# Nanobody mutants against a bacterial MerR-family regulator

Target, a DNA-binding transcriptional MerR regulator from bacteria: MNMKKFSDLVGLSSYTLRYYEKIGLLKHVQRNSSGHRVYSNRDIDWINFIKRLKDTGMPLEEIQKYASLRDIGAQTRADRQALLEKHREKLKQHIQQQVEHLDALEVKIDLYKSGKVS
Starting nanobody, numbered sequentially along the chain: DVQLVESGGGLVQAGGSLGLSCAASGTLSGKIIVGWYRQAPGKQREMVATSMDESSIYYADSAKGRFTISRDNAKNTVYLQMNSLKPEDTAVYYCNYGIETDDGEFDEYWGQGTQVTVSS

Modelled complex:
Amino acid sequence: MNMKKFSDLVGLSSYTLRYYEKIGLLKHVQRNSSGHRVYSNRDIDWINFIKRLKDTGMPLEEIQKYASLRDIGAQTRADRQALLEKHREKLKQHIQQQVEHLDALEVKIDLYKSGKVS
Amino acid sequence: DVQLVESGGGLVQAGGSLGLSCAASGTLSGKIIVGWYRQAPGKQREMVATSMDESSIYYADSAKGRFTISRDNAKNTVYLQMNSLKPEDTAVYYCNYGIETDDGEFDEYWGQGTQVTVSS
């Protein structure tokens, strides 16, 4: 599929996709005989994975490290797993903090509902 | 119809600093990704820094912490501030504009390059 259709499908602008290509997050993009980019279903799966890492707060530098290791091949599986495990621990900590913030907010809302807010 | 002119290159001692600039002229329409690349003798051109916008900036490992890319949209100019220069930074430096076309592709524009030489 072409870049415009791929952009619509994955929910990222052509601008963002080109940027990802330049910084090595999106590698080995094929081109047709006219020189235009052609994307595959594997590119869809890869971009959706990257989007999840970004949405859960993984720094761009660490996503790039993961991408570089994946491009090397199977010998980097343990390193790639370690990166994701480190991210999981950070995400768990963030979730716990957000739960605590939500609890504090509920207390404040309850004060308004009971008329105890000055 | 887009032309890029680099300036600011020269000879500097190791540990010194240089500021490069890249002025763009012509019709600039669409979204623009800017970047700096370099090519040392006998080596392939490599990316040094690239920017989609002020919040989306990437540096190659060799440039992190020493180089800063910025741009002035009013002047259509892109900058590369290079600090703590090393002899291995010696190269011809090129600016690059990737300008989005109507079909969602990008046209790539390159300057002629500016020489940076870092002596020990």
């Amino acid at each position: 599929m072409n870049m415009k259709k791929f952009s619509d499908l994955v929910g990222l602008s052509s601008y963002t996709l080109r940027y990802y290509e330049k910084i090595g997050l999106l590698k080995h993009v094929q081109r047709n005989s006219s020189g235009h980019r052609v994307y595959s279903n594997r590119d869809i799966d890869w971009i959706n994975f990257i989007k999840r890492l970004k949405d859960t707060g993984m720094p761009l530098e660490e996503i790039q490290k993961y991408a570089s290791l994946r491009d090397i091949g199977a010998q980097t599986r343990a390193d790639r797993q370690a990166l994701l495990e480190k991210h999981r621990e950070k995400l768990k900590q963030h979730i716990q903090q957000q739960v605590e913030h939500l609890d504090a907010l509920e207390v404040k809302i309850d004060l308004y509902k009971s008329g105890k807010v000055s | 119809d887009v032309q890029l002119v680099e300036s600011g290159g020269g000879l500097v001692q190791a540990g010194g600093s240089l500021g490069l600039s890249c002025a763009a002229s012509g019709t600039l329409s669409g979204k623009i990704i800017v970047g700096w690349y370099r090519q040392a003798p006998g080596k392939q051109r490599e990316m040094v820094a690239t920017s989609m916008d002020e919040s989306s900036i990437y540096y190659a490992d060799s440039a992190k912490g020493r180089f800063t890319i910025s741009r002035d949209n009013a002047k259509n100019t892109v900058y590369l501030q290079m600090n703590s220069l090393k002899p291995e930074d010696t190269a011809v430096y090129y600016c690059n504009y990737g300008i989005e076309t109507d079909d969602g592709e990008f046209d790539e524009y390159w300057g002629q390059g500016t020489q940076v030489t870092v002596s020990s």

The structures and binding outcomes described here all came from a structure prediction model; none was measured in a laboratory.

1. The first mutant carried E105W and was predicted to bind much worse than the starting design, which stayed the running best. Glu105 sits in CDR3, where it packed on the target's His36, formed a salt bridge with Arg37 and hydrogen-bonded to that arginine's backbone. The model found no reliable placement for the mutant. A likely reason is that tryptophan, large and uncharged, cannot replace the charge pairing with Arg37.

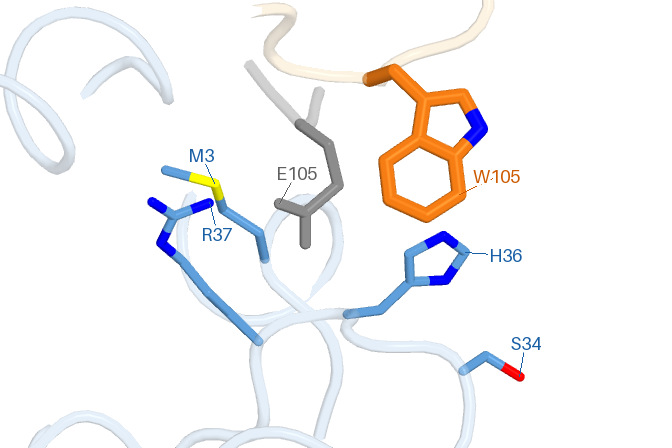
Close-up of E105W laid onto the earlier design's pose, with the old side chain in gray, the new one in orange and target residues Met3, Ser34, His36 and Arg37 in blue. These views use one predicted model apiece and draw its polar contacts as dashes; some don't hold up in repeat predictions, and the text doesn't count them.

2. D102E, also in CDR3, was predicted to be harmless, with binding about level with the running best, so the starting design was kept. Neither Asp102 nor its replacement made a lasting contact with the target. Elsewhere, the binder's Lys64 came to pack on the target's Glu61. The mutation lengthens the side chain but keeps its negative charge, which probably matters little at a position that does not touch the target.

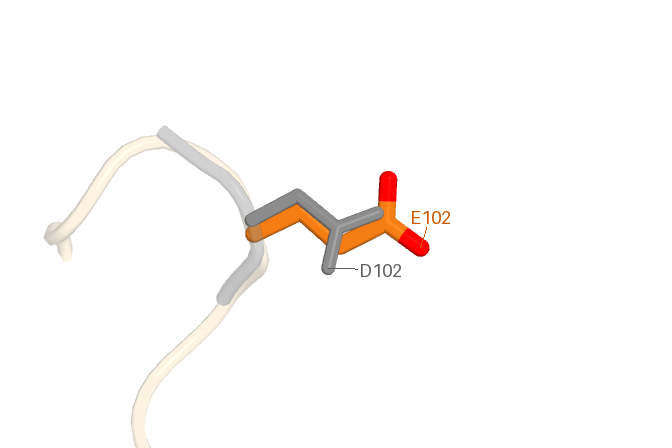
Close-up of D102E, where no target residue lies close enough to be drawn.

3. F106V was computed to be unfavorable, and the starting design remained the running best. Phe106, in CDR3, had packed on Met3, Ser14, Tyr15 and Arg18, all in target helices. Valine is smaller and lacks the aromatic ring, but the model gave no trustworthy pose for this mutant, so the contacts cannot show what went wrong.

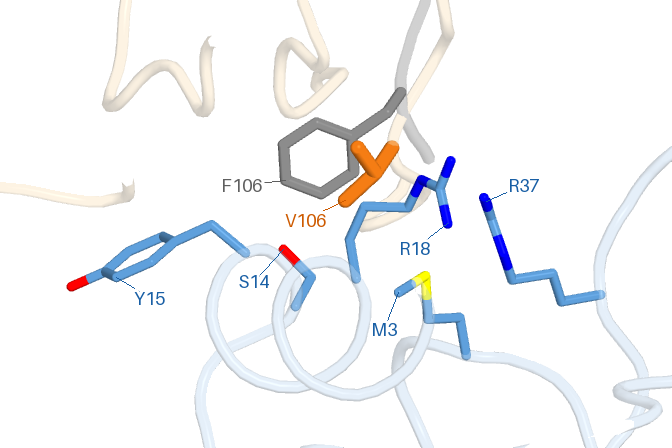
Close-up of F106V with target residues Met3, Ser14, Tyr15, Arg18 and Arg37.

4. The next mutant combined K31V in CDR1 with F106Q in CDR3, and the pair was predicted to be very harmful. The running best did not change. Lys31 had packed on the target's Tyr15, a residue that Phe106 also covered. Valine is shorter and uncharged, while glutamine swaps an aromatic surface for a polar one. With no dependable pose and two mutations at once, the loss cannot be assigned to either.

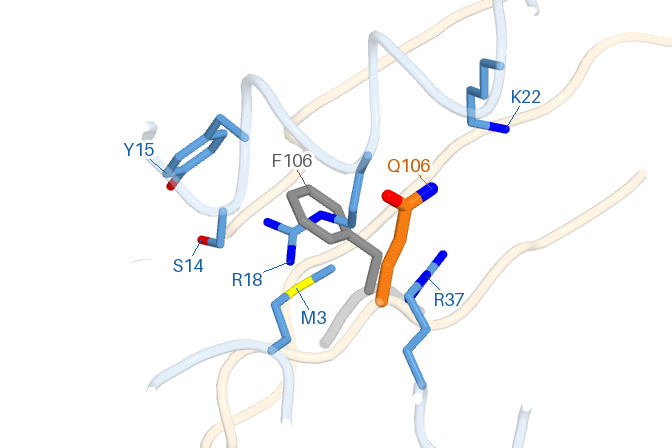
Close-up of F106Q with target residues Met3, Ser14, Tyr15, Arg18, Lys22 and Arg37.

5. Y58F, in CDR2, was predicted to bind better than the starting design and became the running best. Tyr58 had packed on the target's Ile23 and Gln64. Phe58 kept both contacts and added Leu60 and Glu61, while the binder's Thr50 now reached Ile23. Losing the hydroxyl makes the ring less polar, which probably suits a patch containing Ile23 and Leu60.

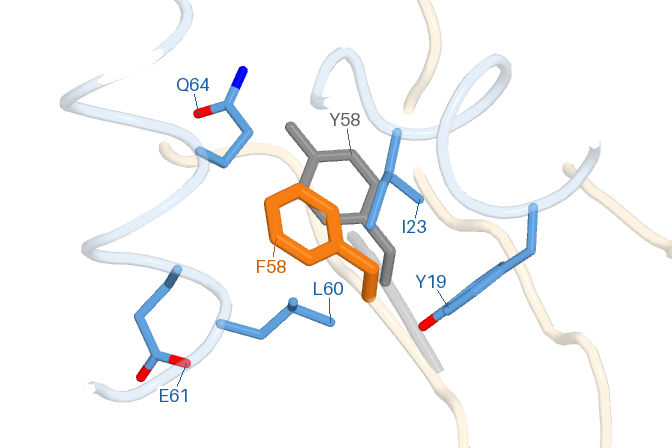
Close-up of Y58F with target residues Tyr19, Ile23, Leu60, Glu61 and Gln64.

6. D103W, in CDR3, was tried on the Phe58 design and computed to be strongly unfavorable, so that design stayed in place. Asp103 had made only a slight contact with the target's His36, and the mutant gave no pose worth trusting. Tryptophan is much bulkier than aspartate and carries no charge; either difference might be poorly tolerated here, but the lost contact is too small to explain so large a drop.

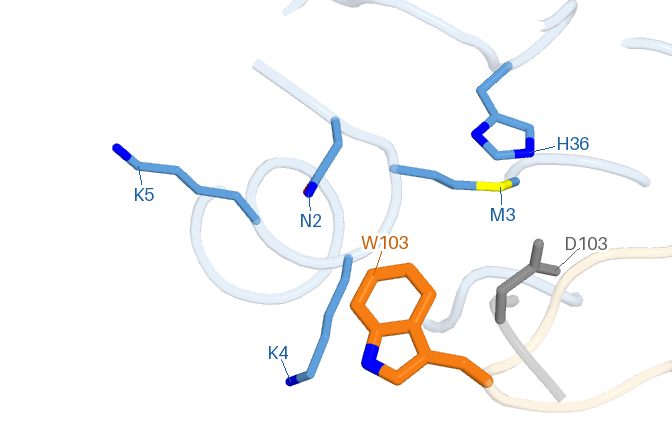
Close-up of D103W laid onto the earlier design's pose, with target residues Asn2, Met3, Lys4, Lys5 and His36.

7. M52K in CDR2 and F106G in CDR3 were made together, and the double mutant was predicted to bind better. Both mutations were carried forward. Lys52 kept what Met52 had: packing on Tyr15 and Tyr19, and a hydrogen bond from its backbone to Tyr15. Gly106 gave up nearly all of the phenylalanine's packing, leaving a faint touch on Arg18. Gly104 gained a backbone hydrogen bond to Arg18, while Glu108 lost its salt bridge with that residue. Which mutation helped is unknown, and the contacts do not settle it.

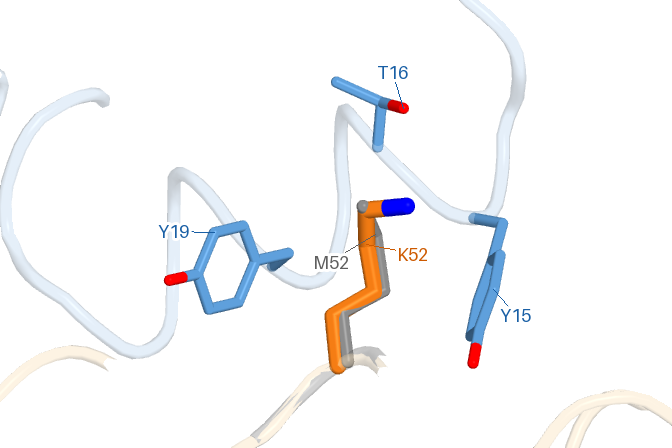
Close-up of M52K with target residues Tyr15, Thr16 and Tyr19.

8. T50L was paired with F58Y, which restored the original tyrosine, and this CDR2 double mutant was predicted to bind much worse. The running best kept Thr50 and Phe58. Thr50 had packed on Tyr19, Lys22 and Ile23, but Leu50 kept only Lys22. Tyr58 hydrogen-bonded to Gln64 yet lost the packing on Leu60 and Glu61. The bulkier leucine may fit less well beside Tyr19, though the two effects cannot be separated.

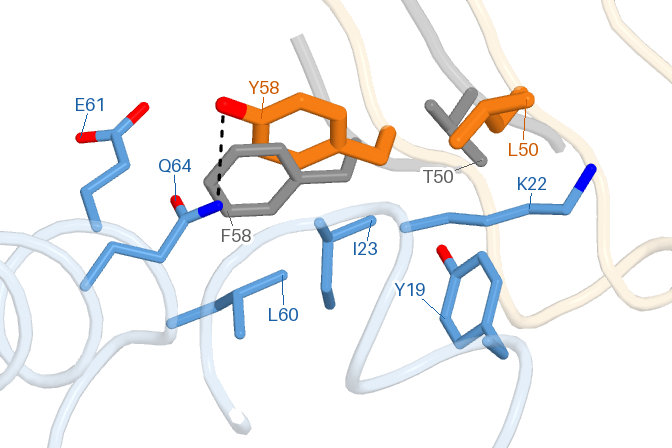
Close-up of T50L and F58Y with target residues Tyr19, Lys22, Ile23, Leu60, Glu61 and Gln64.

9. K52R and S56T, both in CDR2, were together computed to be strongly unfavorable, and neither was kept. Lys52 had packed on Tyr15 and Tyr19, and Ser56 had packed on Tyr19. Both replacements are chemically conservative: arginine keeps the positive charge, and threonine keeps the hydroxyl while adding a methyl group. No confident placement emerged, so the contacts do not explain the size of the loss.

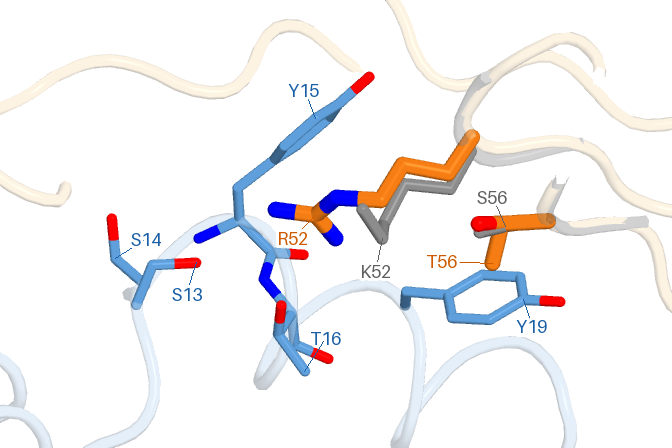
Close-up of K52R and S56T laid onto the earlier design's pose, with target residues Ser13, Ser14, Tyr15, Thr16 and Tyr19.

10. N96L, in CDR3, was predicted to be very harmful on its own, and Asn96 stayed. That asparagine had hydrogen-bonded to the target's Lys22. Leucine's nonpolar side chain cannot form such a bond, so the likely cost was a polar partner for Lys22 with nothing to take its place. The model did not settle on a pose for the mutant.

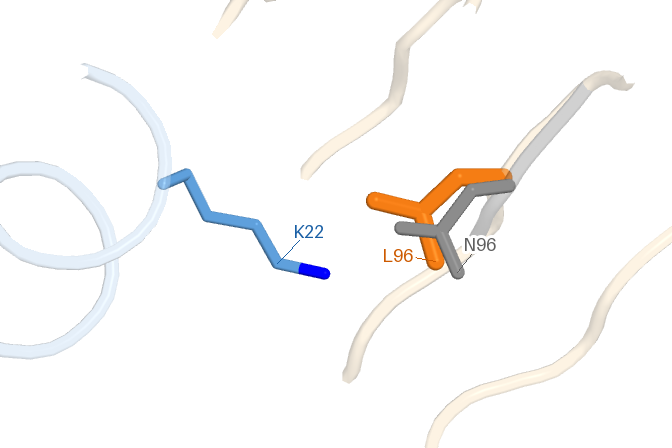
Close-up of N96L laid onto the earlier design's pose, with target residue Lys22.

11. I32A, in CDR1, was predicted to be harmless: binding came out about equal to the running best, which was retained. Residue 32 hydrogen-bonded to Tyr15 through its backbone, and the alanine mutant did the same. Since the side chain had no listed contact of its own, shortening it probably removed little that mattered.

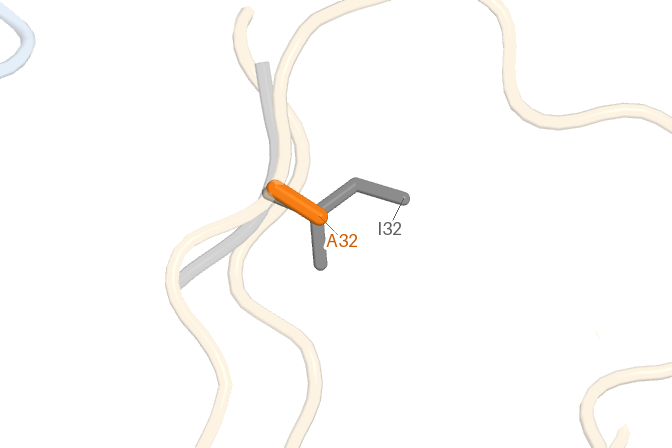
Close-up of I32A, where no target residue lies close enough to be drawn.

12. I33F in CDR1 and I57T in CDR2 made a double mutant that was predicted to bind worse, so the running best held. Phe33 still packed on Tyr15, Arg18, Tyr19 and Lys22, just as Ile33 had, and residue 57 only grazed Tyr19 either way. Around them, new bonds to Arg18 appeared from Ile99, Glu105 and Glu108. Lost were Ile32's backbone bond to Tyr15, Thr50's packing on Ile23 and Ser56's packing on Tyr19. The larger ring at 33 may have pushed neighbouring contacts aside.

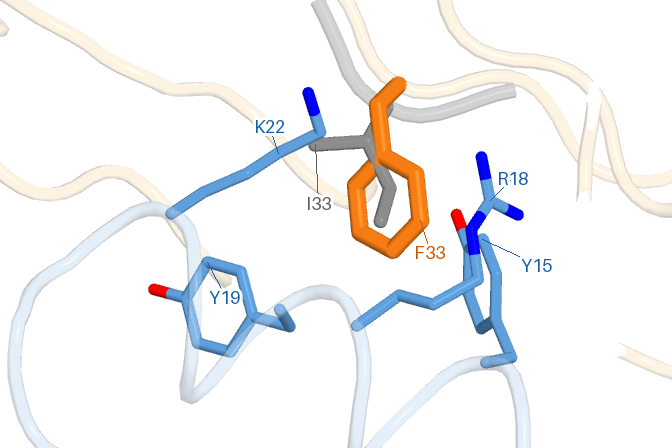
Close-up of I33F with target residues Tyr15, Arg18, Tyr19 and Lys22.

13. E100T and D103T, both in CDR3, were together computed to be strongly unfavorable and were not carried forward. Glu100 had formed a salt bridge with the target's Arg18, while Asp103 only brushed His36. Threonine has no charge, so the pairing with Arg18 could not survive, a plausible contributor to the loss. No reliable pose was found, and the two mutations were not separated.

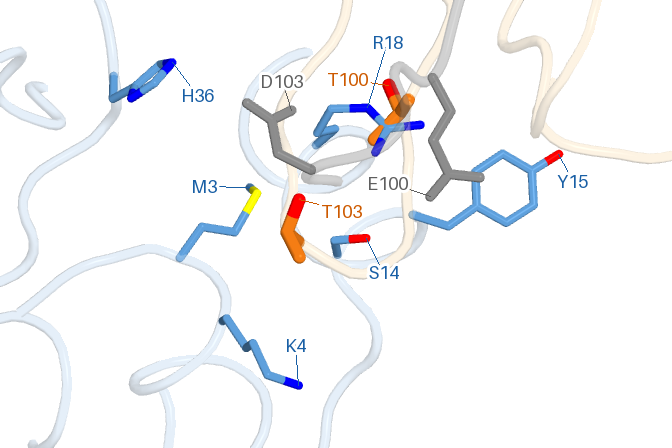
Close-up of E100T and D103T laid onto the earlier design's pose, with target residues Met3, Lys4, Ser14, Tyr15, Arg18 and His36.

14. I33F was then made alone and was again predicted to bind worse, leaving Ile33 in the running best. This shows that the phenylalanine is enough to cause a loss without I57T. Its own packing matched that of Ile33. Ile99 and Glu108 gained bonds to Arg18, but Gly104 lost its backbone bond there and Ser56 no longer packed on Tyr19. Again, the bulkier ring may have disturbed its surroundings.

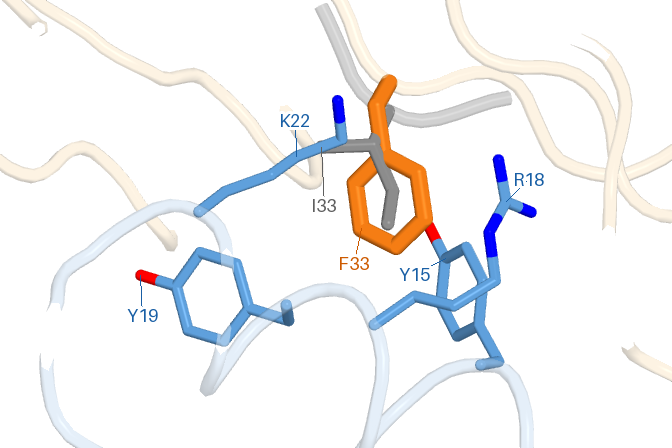
Close-up of I33F, made alone, with target residues Tyr15, Arg18, Tyr19 and Lys22.

15. N96L returned, this time with G98D, and the CDR3 pair was predicted to be helpful. Both mutations entered the running best. Leu96 packed on Lys22 in place of Asn96's hydrogen bond. Gly98 had made no lasting contact, whereas Asp98 formed salt bridges with Arg18 and Lys22. N96L alone had been predicted to be very harmful, so its success here depended on G98D, probably because the aspartate's negative charge gave Lys22 a new partner. G98D was never tested alone.

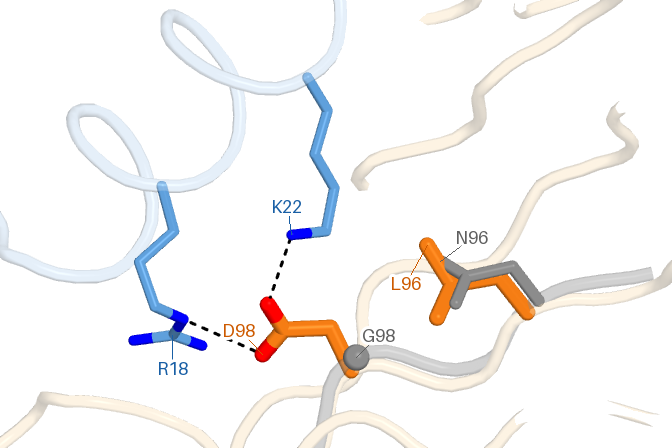
Close-up of N96L and G98D with target residues Arg18 and Lys22.

16. K52R in CDR2 and D98Q in CDR3 were combined, and the result was predicted to bind much worse; Lys52 and Asp98 stayed. Lys52 had been packing on Tyr15, Thr16 and Tyr19, and Asp98 had been paired with Arg18 and Lys22. Glutamine is neutral, so it cannot form those salt bridges, which may account for part of the loss. The pose was unreliable and the share due to K52R is unknown.

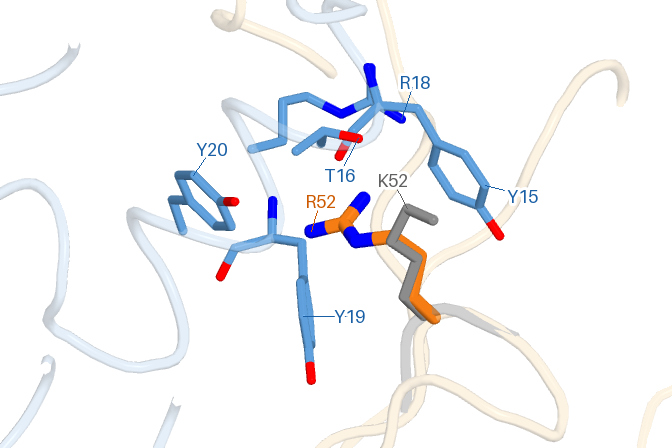
Close-up of K52R laid onto the earlier design's pose, with target residues Tyr15, Thr16, Arg18, Tyr19 and Tyr20.

17. I33G in CDR1 and K52V in CDR2 were together predicted to be very harmful, and the running best was unchanged. Ile33 had packed on Tyr15, Arg18 and Tyr19, beside Lys52 on the same tyrosines. Glycine has no side chain to cover them, and valine is shorter than lysine and uncharged. Lost packing is the likely theme, though no trustworthy pose confirms it and the mutations were not separated.

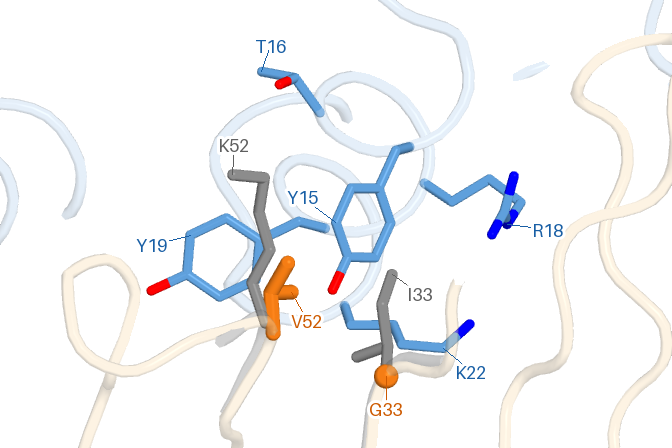
Close-up of I33G and K52V laid onto the earlier design's pose, with target residues Tyr15, Thr16, Arg18, Tyr19 and Lys22.

18. E105L, in CDR3, was computed to be strongly unfavorable, so Glu105 remained. Here the model did give a readable pose. Leu105 still packed on His36, but the salt bridge with Arg37 and the hydrogen bonds to it were gone, as was Gly104's backbone bond to Arg18. An uncharged leucine cannot pair with an arginine, which probably explains much of the drop.

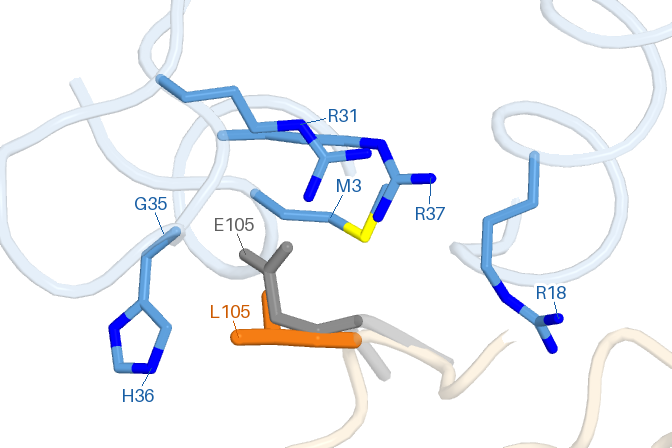
Close-up of E105L with target residues Met3, Arg18, Arg31, Gly35, His36 and Arg37.

19. The last mutant joined K31R in CDR1 to L96I in CDR3 and was predicted to be harmless, about level with the running best, which was kept. Arg31 packed on Tyr15 as Lys31 had, consistent with their shared length and positive charge. Ile96 touched Lys22 only lightly, while Thr50 gained packing on Lys22 and Asp98 on Arg18. Lys52 lost its contact with Thr16.

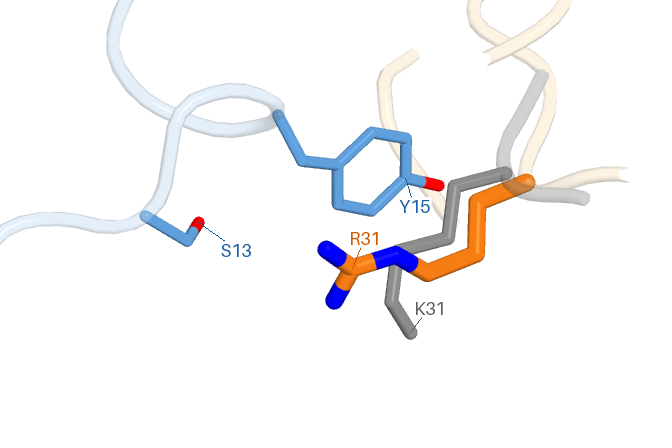
Close-up of K31R with target residues Ser13 and Tyr15.

The overall best was therefore the mutant from paragraph 15, carrying M52K, Y58F, N96L, G98D and F106G. It was predicted to bind much better than the starting design, with a confidently modelled interface.

Final nanobody: DVQLVESGGGLVQAGGSLGLSCAASGTLSGKIIVGWYRQAPGKQREMVATSKDESSIFYADSAKGRFTISRDNAKNTVYLQMNSLKPEDTAVYYCLYDIETDDGEGDEYWGQGTQVTVSS

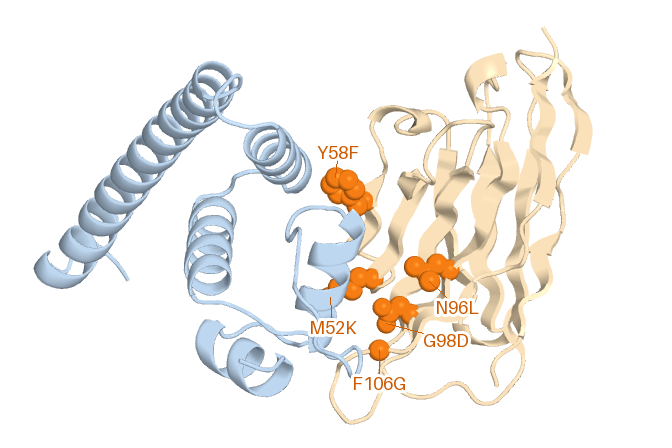
The whole final complex, with the target in pale blue, the binder in pale orange and the side chains that differ from the start as orange spheres.

**What this target wants from a binder**

The predictions favor a binder that covers the tyrosines of one target helix and answers the positive charges around them. Tyr15 and Tyr19 are covered by Lys31, Ile33, Lys52 and Ser56. Position 33 wants a mid-sized nonpolar side chain: phenylalanine alone was unfavorable, and glycine failed alongside K52V. Lysine suits position 52, though it arrived with F106G, and arginine and valine there were tried only in failing pairs. Position 58 favors phenylalanine, set against Ile23 and Leu60. Threonine at 50 looks worth keeping, with the caution that leucine was tested only alongside F58Y.

CDR3 needs acidic side chains. Glu105, facing Arg37, has the clearest support, since both single replacements were strongly unfavorable. Asp98 and Glu100 face Arg18, and Asp98 also meets Lys22; their neutral replacements failed, but always beside another mutation. Asp103 is best left alone, although its contacts do not say why. Leucine at 96 is favored only with Asp98 present.

Position 106 resists a simple rule: valine was unfavorable in place of phenylalanine, yet glycine was accepted together with Lys52. Positions 32 and 102 tolerated the one conservative or shortening change each received. The main things to avoid are removing negative charge near Arg18 and Arg37, and adding bulk at position 33.